The surface this nanobody covers is a patchwork of short helical stretches and the loops beside them, with oily side chains lying among polar and charged ones. It belongs to a PIN domain-containing protein from Betaproteobacteria. Every structure here is a model, and the verdicts come from computed assessments of the interface, with no affinity ever measured.

The target sequence: MNSVLLDTSFLISFSDPARAHHTVAVQYYRECVQRQVPMYLSTIVISEFQVKQAINDLPLRNFVVLPFNVDHAMRCGLLIRDLARDPSDDRVRVKDDFKLMAQCDCEGIGHVISEDASTLAKYLDRSRESGAVSAKVVLLRNGFDSTWFENGQTRLVP

The starting nanobody: QVQLQESGGGLVQAGGSLKLSCTASGLTSSDYLLGWFRQIARKKREFVASIDTLIGVKNYLDSVKGRFIISRDDAKNTLYLQMNSLKPEDTAVYYCAAGDWDSNVYDSDSLDYWGQGTQVTVSS

Predicted complex (target, then binder):
């Protein structure tokens, strides 16, 4: 695991001690800090999280804030055109998911950590099968799995 | 021995501010959940705010969000609660508490260590 994007469901599990997967979210956070794996926090995710809780309640200095920019928007448009939304999926949710997928593609982010198998996980799997976006999904509901960090490569940090 | 000592309580007019302090001794790990609770009369102690020292996440009771700010000074082993825009409903005995980082902070029964309490009185 060289870098991760954190979605809103991860942040909710991470911030709330009463959530079922809180301990797993904390374990992934600690491992990323210890191994100096960049944890990206999209401005799209920030806006969604802010509805329920102030983002400043989180340890923001340990995250890399990732603004949604023009390159991300252009890539998102191509993904929407090429991957096509399933009619049964919520249109608003899918549009936000494609924005995160575009950010992963543009920035070379290899993994997304999420609480559950959301529409994001489905469309990331389809995108990977078609060769468009290579990011993989790590699910909190599966428990903490340290093998995500066992790739045999040593990272050099500046 | 873990010991917690609150200070900074007092009488203040509605709309005013107070800053509570809690000095902690005997906490030898950074893996504690630290929090403020308040008790009105004979009711169960109510969660007010917490900070997780392991990950740095803060949580607040909905009715105090935007008015109260929890913080800490690791060098002094001191927890703070800045209380702004105080209302008569905030009148209570305020307690500092600590437990393991994985404690359910919303349940006061899950926390191991408690201070003596400091009275906050907000006059109308």
């Amino acid at each position: 695991m060289n870098s991760v994007l954190l979605d809103t469901s991860f942040l909710i599990s991470f911030s709330d001690p009463a959530r079922a997967h809180h301990t797993v979210a904390v374990q992934y956070y600690r491992e990323c800090v210890q191994r100096q794996v960049p944890m990206y926090l999209s401005t799209i995710v920030i806006s969604e999280f802010q509805v329920k809780q102030a983002i400043n309640d989180l340890p923001l200095r340990n995250f890399v804030v990732l603004p949604f920019n023009v390159d991300h928007a252009m890539r998102c448009g191509l993904l929407i055109r090429d991957l096509a939304r399933d009619p049964s999926d919520d249109r608003v949710r899918v549009k936000d998911d494609f924005k995160l997928m575009a950010q992963c593609d543009c920035e070379g982010i290899g993994h997304v950590i999420s609480e559950d198998a959301s529409t994001l996980a489905k469309y990331l799997d389809r995108s990977r099968e078609s060769g468009a976006v290579s990011a993989k999904v790590v699910l909190l509901r599966n428990g903490f799995d340290s093998t995500w960090f066992e790739n045999g490569q040593t990272r050099l940090v500046p | 021995q873990v010991q917690l000592q609150e200070s900074g309580g007092g009488l203040v007019q509605a709309g005013g501010s107070l800053k509570l302090s809690c000095t902690a001794s005997g906490l030898t790990s950074s893996d504690y959940l630290l929090g403020w609770f308040r008790q009105i009369a004979r009711k169960k102690r109510e969660f007010v705010a917490s900070i997780d020292t392991l990950i740095g996440v803060k949580n607040y009771l909905d009715s105090v969000k935007g008015r109260f700010i929890i913080s800490r000074d690791d060098a002094k082993n001191t927890l703070y609660l800045q209380m702004n825009s105080l209302k008569p409903e905030d009148t209570a005995v305020y307690y500092c508490a600590a437990g393991d980082w994985d404690s359910n902070v919303y349940d006061s029964d899950s926390l191991d260590y408690w201070g003596q309490g400091t009275q906050v009185t907000v006059s109308s």

Residues are numbered straight along each chain, without an antibody numbering scheme. At the start, most contacts come from the nanobody's CDR2 loop. Its L54 lies against target R30, its I55 against target F14, V26 and Y29, and its V57 against target F14, S15 and L58. Binder K58 makes backbone hydrogen bonds with target Q53 and D57, while binder N59 hydrogen-bonds to target Q53 and the backbone of S15.

From CDR3, W101 rests on target V26 and Y106 on target A18, and framework residue K65 reaches the backbone of target K52. Each mutant is compared with the parent, meaning the best design so far, and replacements always refer to the nanobody.

The first mutant combines L54→R in CDR2 with Y106→R in CDR3, and it ranks far worse. In the parent, the leucine leans on target R30 and the tyrosine covers target A18. With both turned to arginine, the model cannot place the nanobody reliably, so there are no new contacts to inspect. A positive charge next to R30 could be repelled, and a flexible, charged side chain may be a poor cover for a small alanine, but the paired change cannot tell us which matters more.

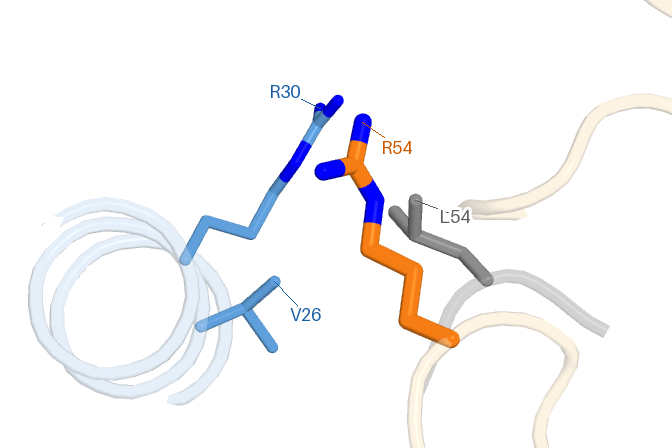
L54→R near target V26 and R30, with the mutant laid onto the parent's pose, the old side chain in gray, the new one in orange and target residues in blue. Only one of the repeated predictions is pictured each time, with dashes for its possible hydrogen bonds; the text follows the consensus of the predictions, so the two can differ.

With V105→P in CDR3, computed binding goes up. The valine has no consistent contact with the target, whereas the proline settles against P17 in a target loop. Proline rings offer each other compact nonpolar surfaces and bring no charge that needs a partner. Proline also restricts the backbone, which may help hold CDR3 in a useful shape. This mutant becomes the parent.

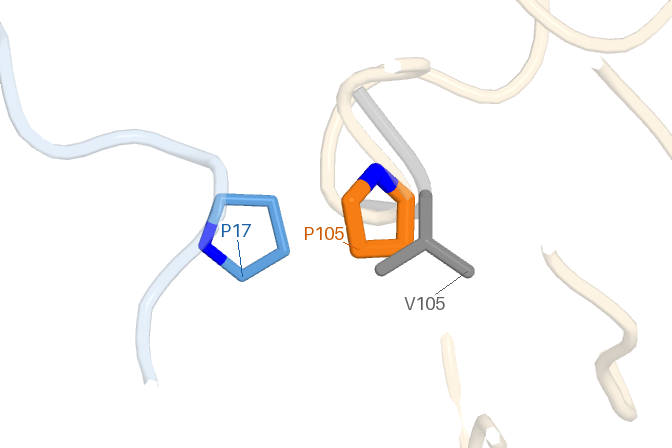
V105→P beside target P17.

D52→N, in CDR2, ranks better. Neither the aspartate nor the asparagine keeps a contact with the target, but elsewhere binder Y106 now lies against target P17 as well as A18. The replacement removes a negative charge while keeping nearly the same shape, so the benefit may come indirectly, through a small adjustment in how the loops sit. The parent now carries N52 along with P105.

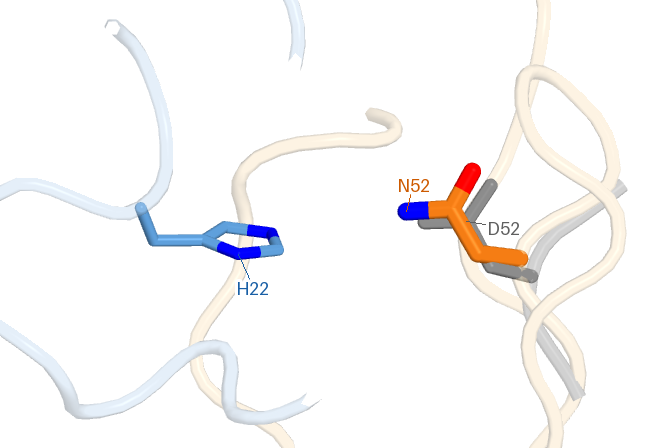
D52→N, with target H22 drawn nearby.

Computed binding drops sharply with L54→E. Like the leucine, the glutamate lies against target R30, and it adds a salt bridge to that arginine, which on paper looks attractive. However, an exposed salt bridge competes with water, and a carboxylate is costly to bury even partly. A likely reading is that leucine's nonpolar bulk, laid along the arginine's hydrocarbon stem, is worth more here than a matching charge. L54 stays.

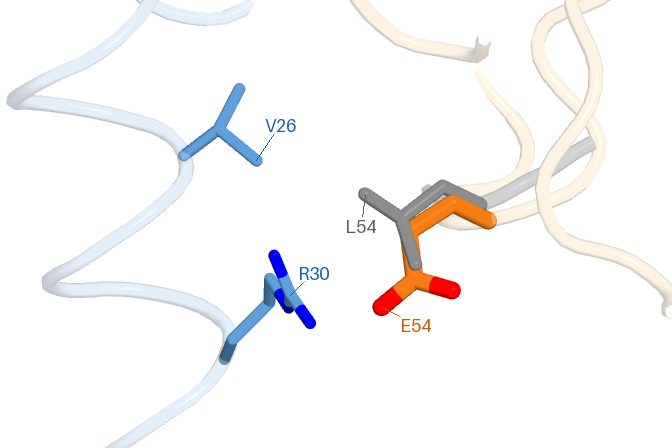
L54→E with target V26 and R30.

The mutant with V57→T in CDR2 also ranks far below the parent. Valine fits against target F14, S15 and L58, while threonine keeps only the contact with F14. The side chains are almost the same shape, differing by a hydroxyl in place of a methyl group. That such a small change costs so much suggests that this spot, flanked by a phenylalanine and a leucine, wants a fully nonpolar occupant.

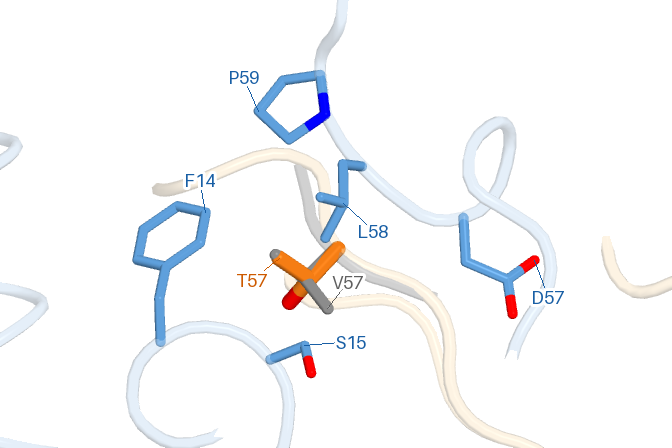
V57→T among target F14, S15, D57, L58 and P59.

Pairing D100→R with L111→I leaves the ranking essentially unchanged. Both positions are in CDR3, and neither engages the target consistently before or after. One replacement reverses a charge and the other only moves a branch in a nonpolar side chain. Each could be harmless, or their effects could cancel, and the parent is kept as it is.

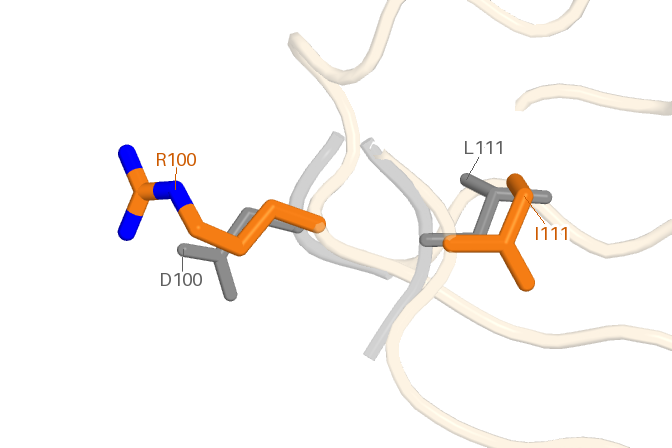
D100→R and L111→I, with no target residue close enough to draw.

V57→H sends computed binding far down. The valine's contacts with target F14, S15 and L58 give way to a model with no dependable binding arrangement at all. Histidine is larger, flatter and more polar than valine, so it probably suits neither the space nor its oily lining. That fits the threonine result, although here there is no trustworthy structure to check it against.

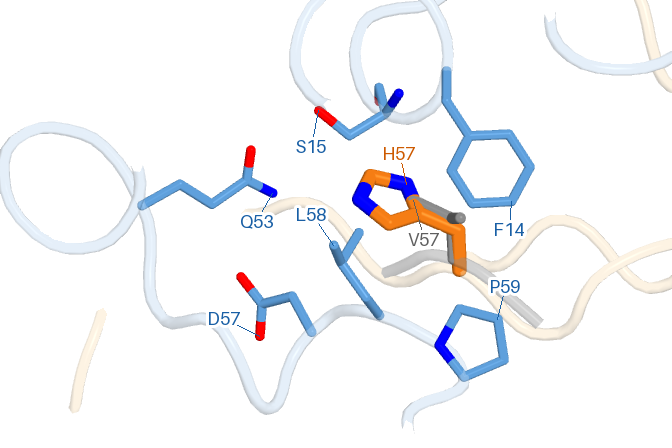
V57→H laid onto the parent's pose, near target F14, S15, Q53, D57, L58 and P59.

Together, T53→L and L54→E rank far worse than the parent. Binder position 53 stays clear of the target with either side chain, and E54 again forms its salt bridge with target R30. Binder W101 gains a contact with R30 too, but K65 loses its hydrogen bond to the backbone of target K52, and Y106 slips off target P17. Since L54→E alone already causes a large drop, it is enough to account for this one, and we learn little about L53.

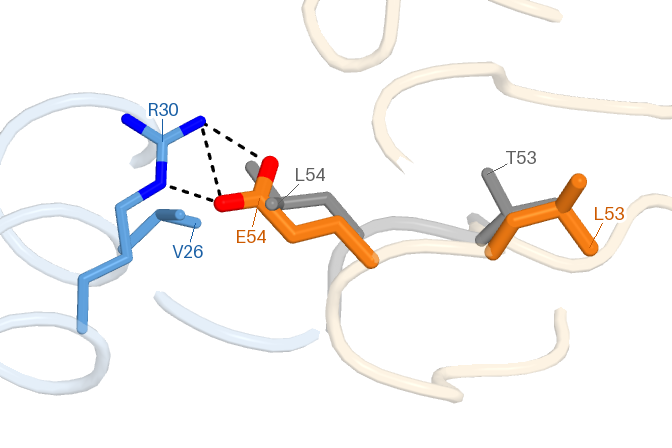
T53→L and L54→E near target V26 and R30.

L33→I, in CDR1, makes no real difference to computed binding. Neither leucine nor isoleucine holds a contact with the target here. Exchanging similar nonpolar side chains away from the interface gives the target little to respond to, and the parent keeps its leucine.

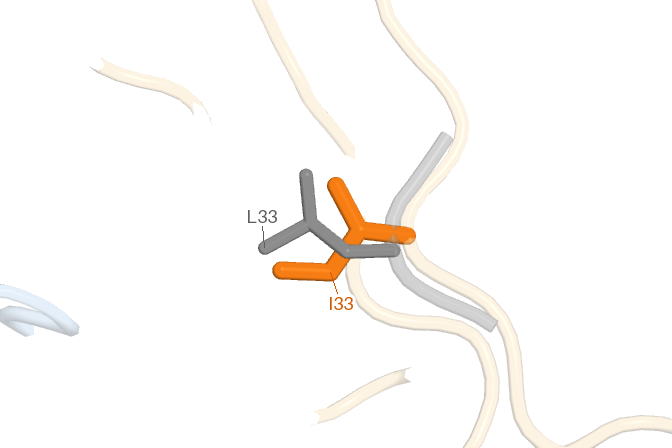
L33→I, with no target residue within drawing range.

The S103→I mutant ranks about level with the parent. This CDR3 serine only grazes target P17, and the isoleucine does no more, despite its extra hydrocarbon. A larger nonpolar side chain generally helps when it has a surface to bury itself against, and this position seems too peripheral to provide one. The replacement is not carried forward.

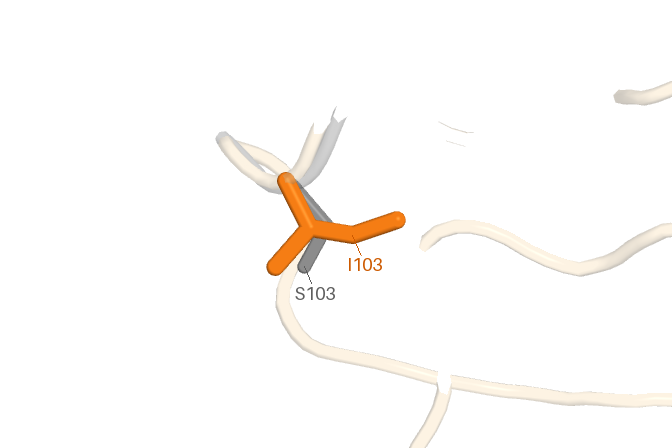
S103→I, with no target residue near enough to be shown.

Computed binding goes down when L54→I is combined with S103→K. The isoleucine still lies against target R30, and the lysine, like the serine, just brushes target P17. Elsewhere, binder D31 gains a salt bridge with R30, while K65 loses its hydrogen bond to the backbone of target K52. Isoleucine branches closer to the backbone than leucine and may fit less well, though the lysine's charge could also be responsible. Once again, a new salt bridge to R30 comes without an overall gain.

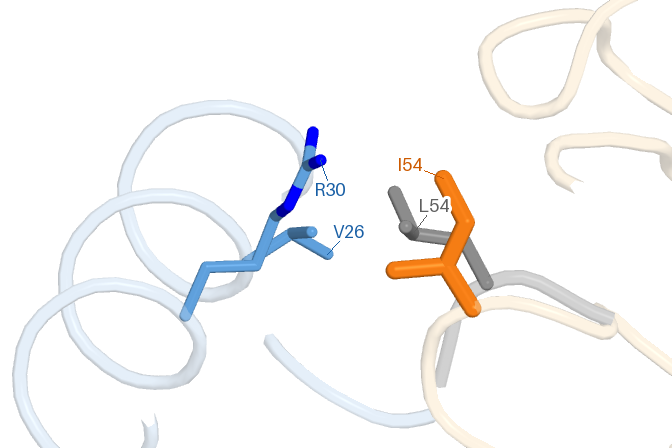
L54→I alongside target V26 and R30.

D102→W, in CDR3, ranks worse. The aspartate makes only glancing contact with target T23, and the much larger tryptophan gets no better purchase on it, so the contacts do not explain the decline. Perhaps the aspartate helps shape the loop, or the big ring is awkward to accommodate next to binder W101. The parent retains D102.

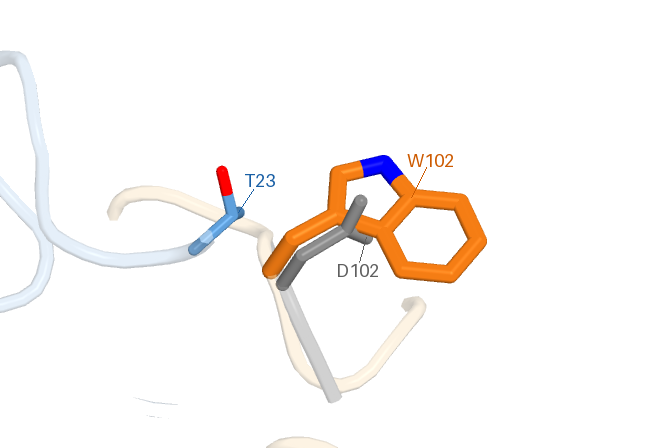
D102→W next to target T23.

A mutant carrying T53→L and D100→R ranks better. Neither position makes a lasting contact with the target before or after, so the contact pattern leaves the gain unexplained. Loop shape or overall charge could be involved. Each replacement has appeared before with a different partner, but never alone, so neither can take the credit by itself. Both pass into the new parent, joining N52 and P105.

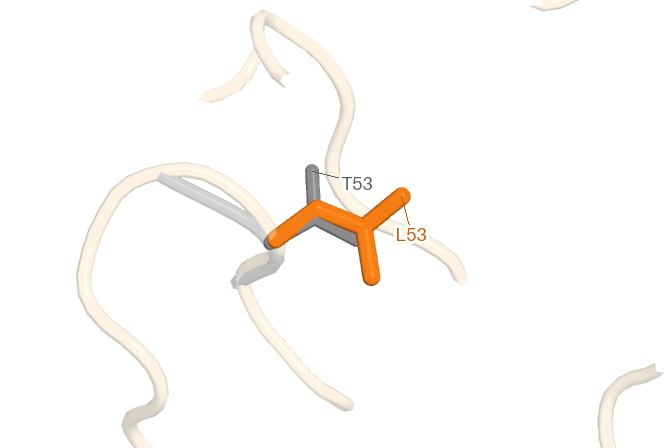
T53→L, with no target residue close enough to appear.

With G56→T, computed binding holds roughly steady. The glycine sits in CDR2 at the fringe of target D57, L58 and P59, and the threonine skims the same residues. There appears to be room for a small side chain here, even between binder I55 and V57, but nothing is gained by filling it with this one. The glycine remains.

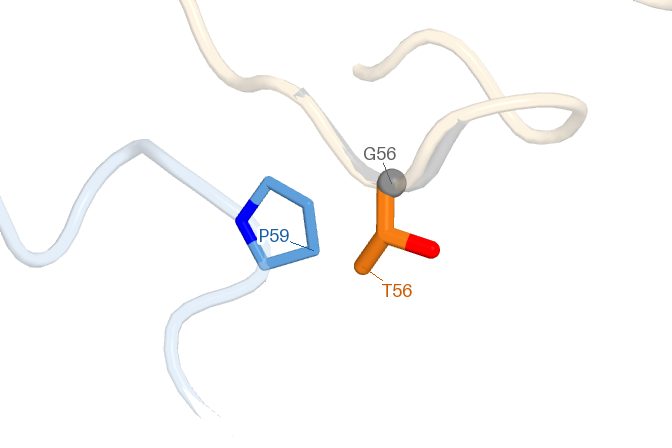
G56→T near target P59.

W101→F lowers computed binding. In the parent, this CDR3 tryptophan spreads across T23 and V26, which lie a turn apart on a target helix. The phenylalanine loses both contacts and is left with only a faint touch on target R30. Being aromatic is apparently not enough, and the reach and breadth of tryptophan's fused rings are probably what let it cover this face of the helix.

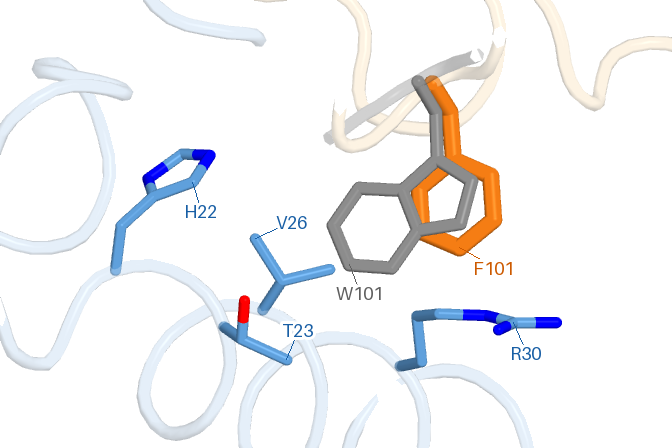
W101→F with target H22, T23, V26 and R30.

The combination of V57→N and S103→D ranks far worse. The asparagine stays against target F14 and adds a hydrogen bond to its backbone, but gives up the valine's contacts with target S15 and L58. The aspartate at 103 remains on the margin of target P17, as the serine was. Its contribution cannot be separated out, but position 57 is the likelier culprit, because threonine there loses the same contacts and also fares very poorly.

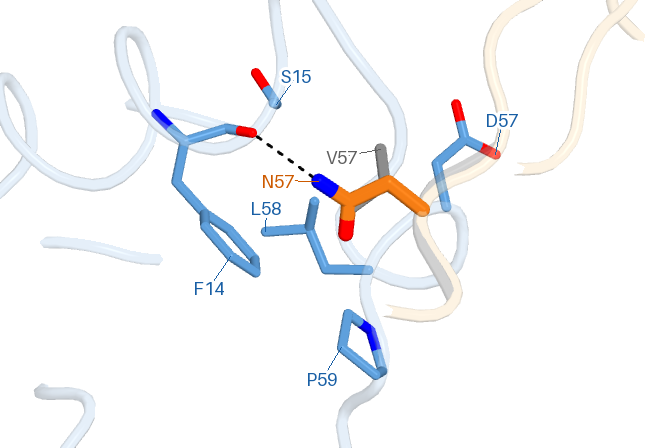
V57→N among target F14, S15, D57, L58 and P59.

For N59→W in CDR2, computed binding falls steeply. The asparagine hydrogen-bonds to both the backbone of target S15 and target Q53. Tryptophan keeps a bond to S15 and gains a contact with target P17, but the link to Q53 disappears, and binder Y106 loses its hold on target P17 and A18. The bulky ring seems to claim space at the tyrosine's expense while doing only part of the asparagine's job.

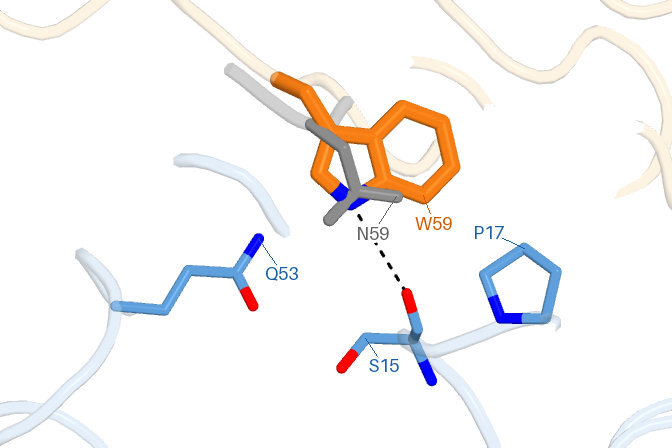
N59→W near target S15, P17 and Q53.

N59→S likewise ranks far below the parent. Serine makes neither of the asparagine's hydrogen bonds and only just reaches target S15, while binder Y106 again loses its contact with target P17. Serine is polar but probably too short to span the gap. With both a larger and a smaller side chain faring badly, the likely requirement is asparagine's particular length and its amide, which can both donate and accept hydrogen bonds.

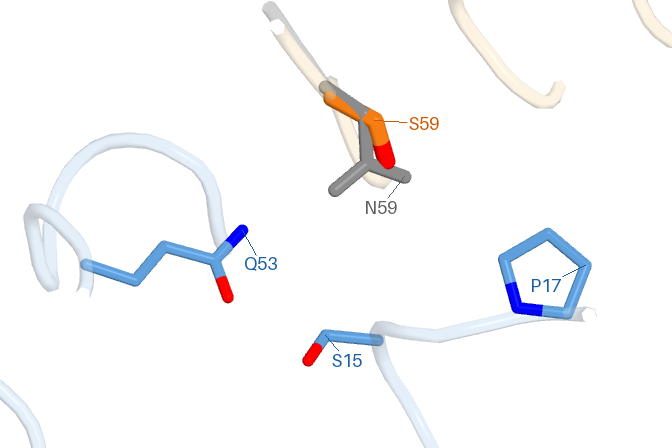
N59→S near target S15, P17 and Q53.

The best design overall carries D52→N, T53→L, D100→R and V105→P. It ranks far better than the starting nanobody, and its interface is predicted with confidence. The original CDR2 contacts are all present, P105 and Y106 share target P17, W101 covers target T23 and V26, and framework Y60 lies against target D57. The starting bond from K65 to target K52 is no longer among its contacts.

Its sequence: QVQLQESGGGLVQAGGSLKLSCTASGLTSSDYLLGWFRQIARKKREFVASINLLIGVKNYLDSVKGRFIISRDDAKNTLYLQMNSLKPEDTAVYYCAAGRWDSNPYDSDSLDYWGQGTQVTVSS

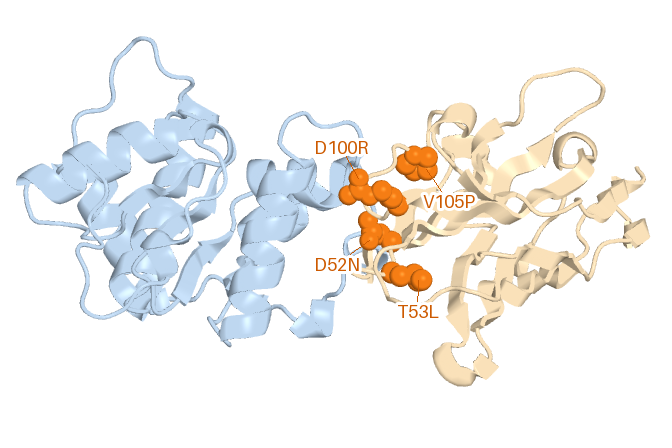
The whole final complex, with the target in pale blue, the binder in pale orange and the side chains that differ from the start as orange spheres.

What the predictions favor on this target is a closely fitted nonpolar center with well-placed hydrogen bonds beside it. Binder position 57 wants a small, fully nonpolar side chain, valine, against target F14, S15 and L58. Position 54 does best with leucine along target R30, and position 59 with asparagine linking target S15 and Q53. I55, against target F14, V26 and Y29, and K58, with its backbone bonds to target Q53 and D57, also carry the interface, though neither is varied here.

In CDR3, the models prefer tryptophan at 101 over target T23 and V26, and proline at 105 with tyrosine at 106 over the target's P17 and A18 loop. Away from direct contact, they favor N52 and the pairing of L53 with R100. They argue against polar side chains at 57, tryptophan or serine at 59, a smaller ring at 101, tryptophan at 102, and giving up the leucine at 54 for a salt bridge to target R30.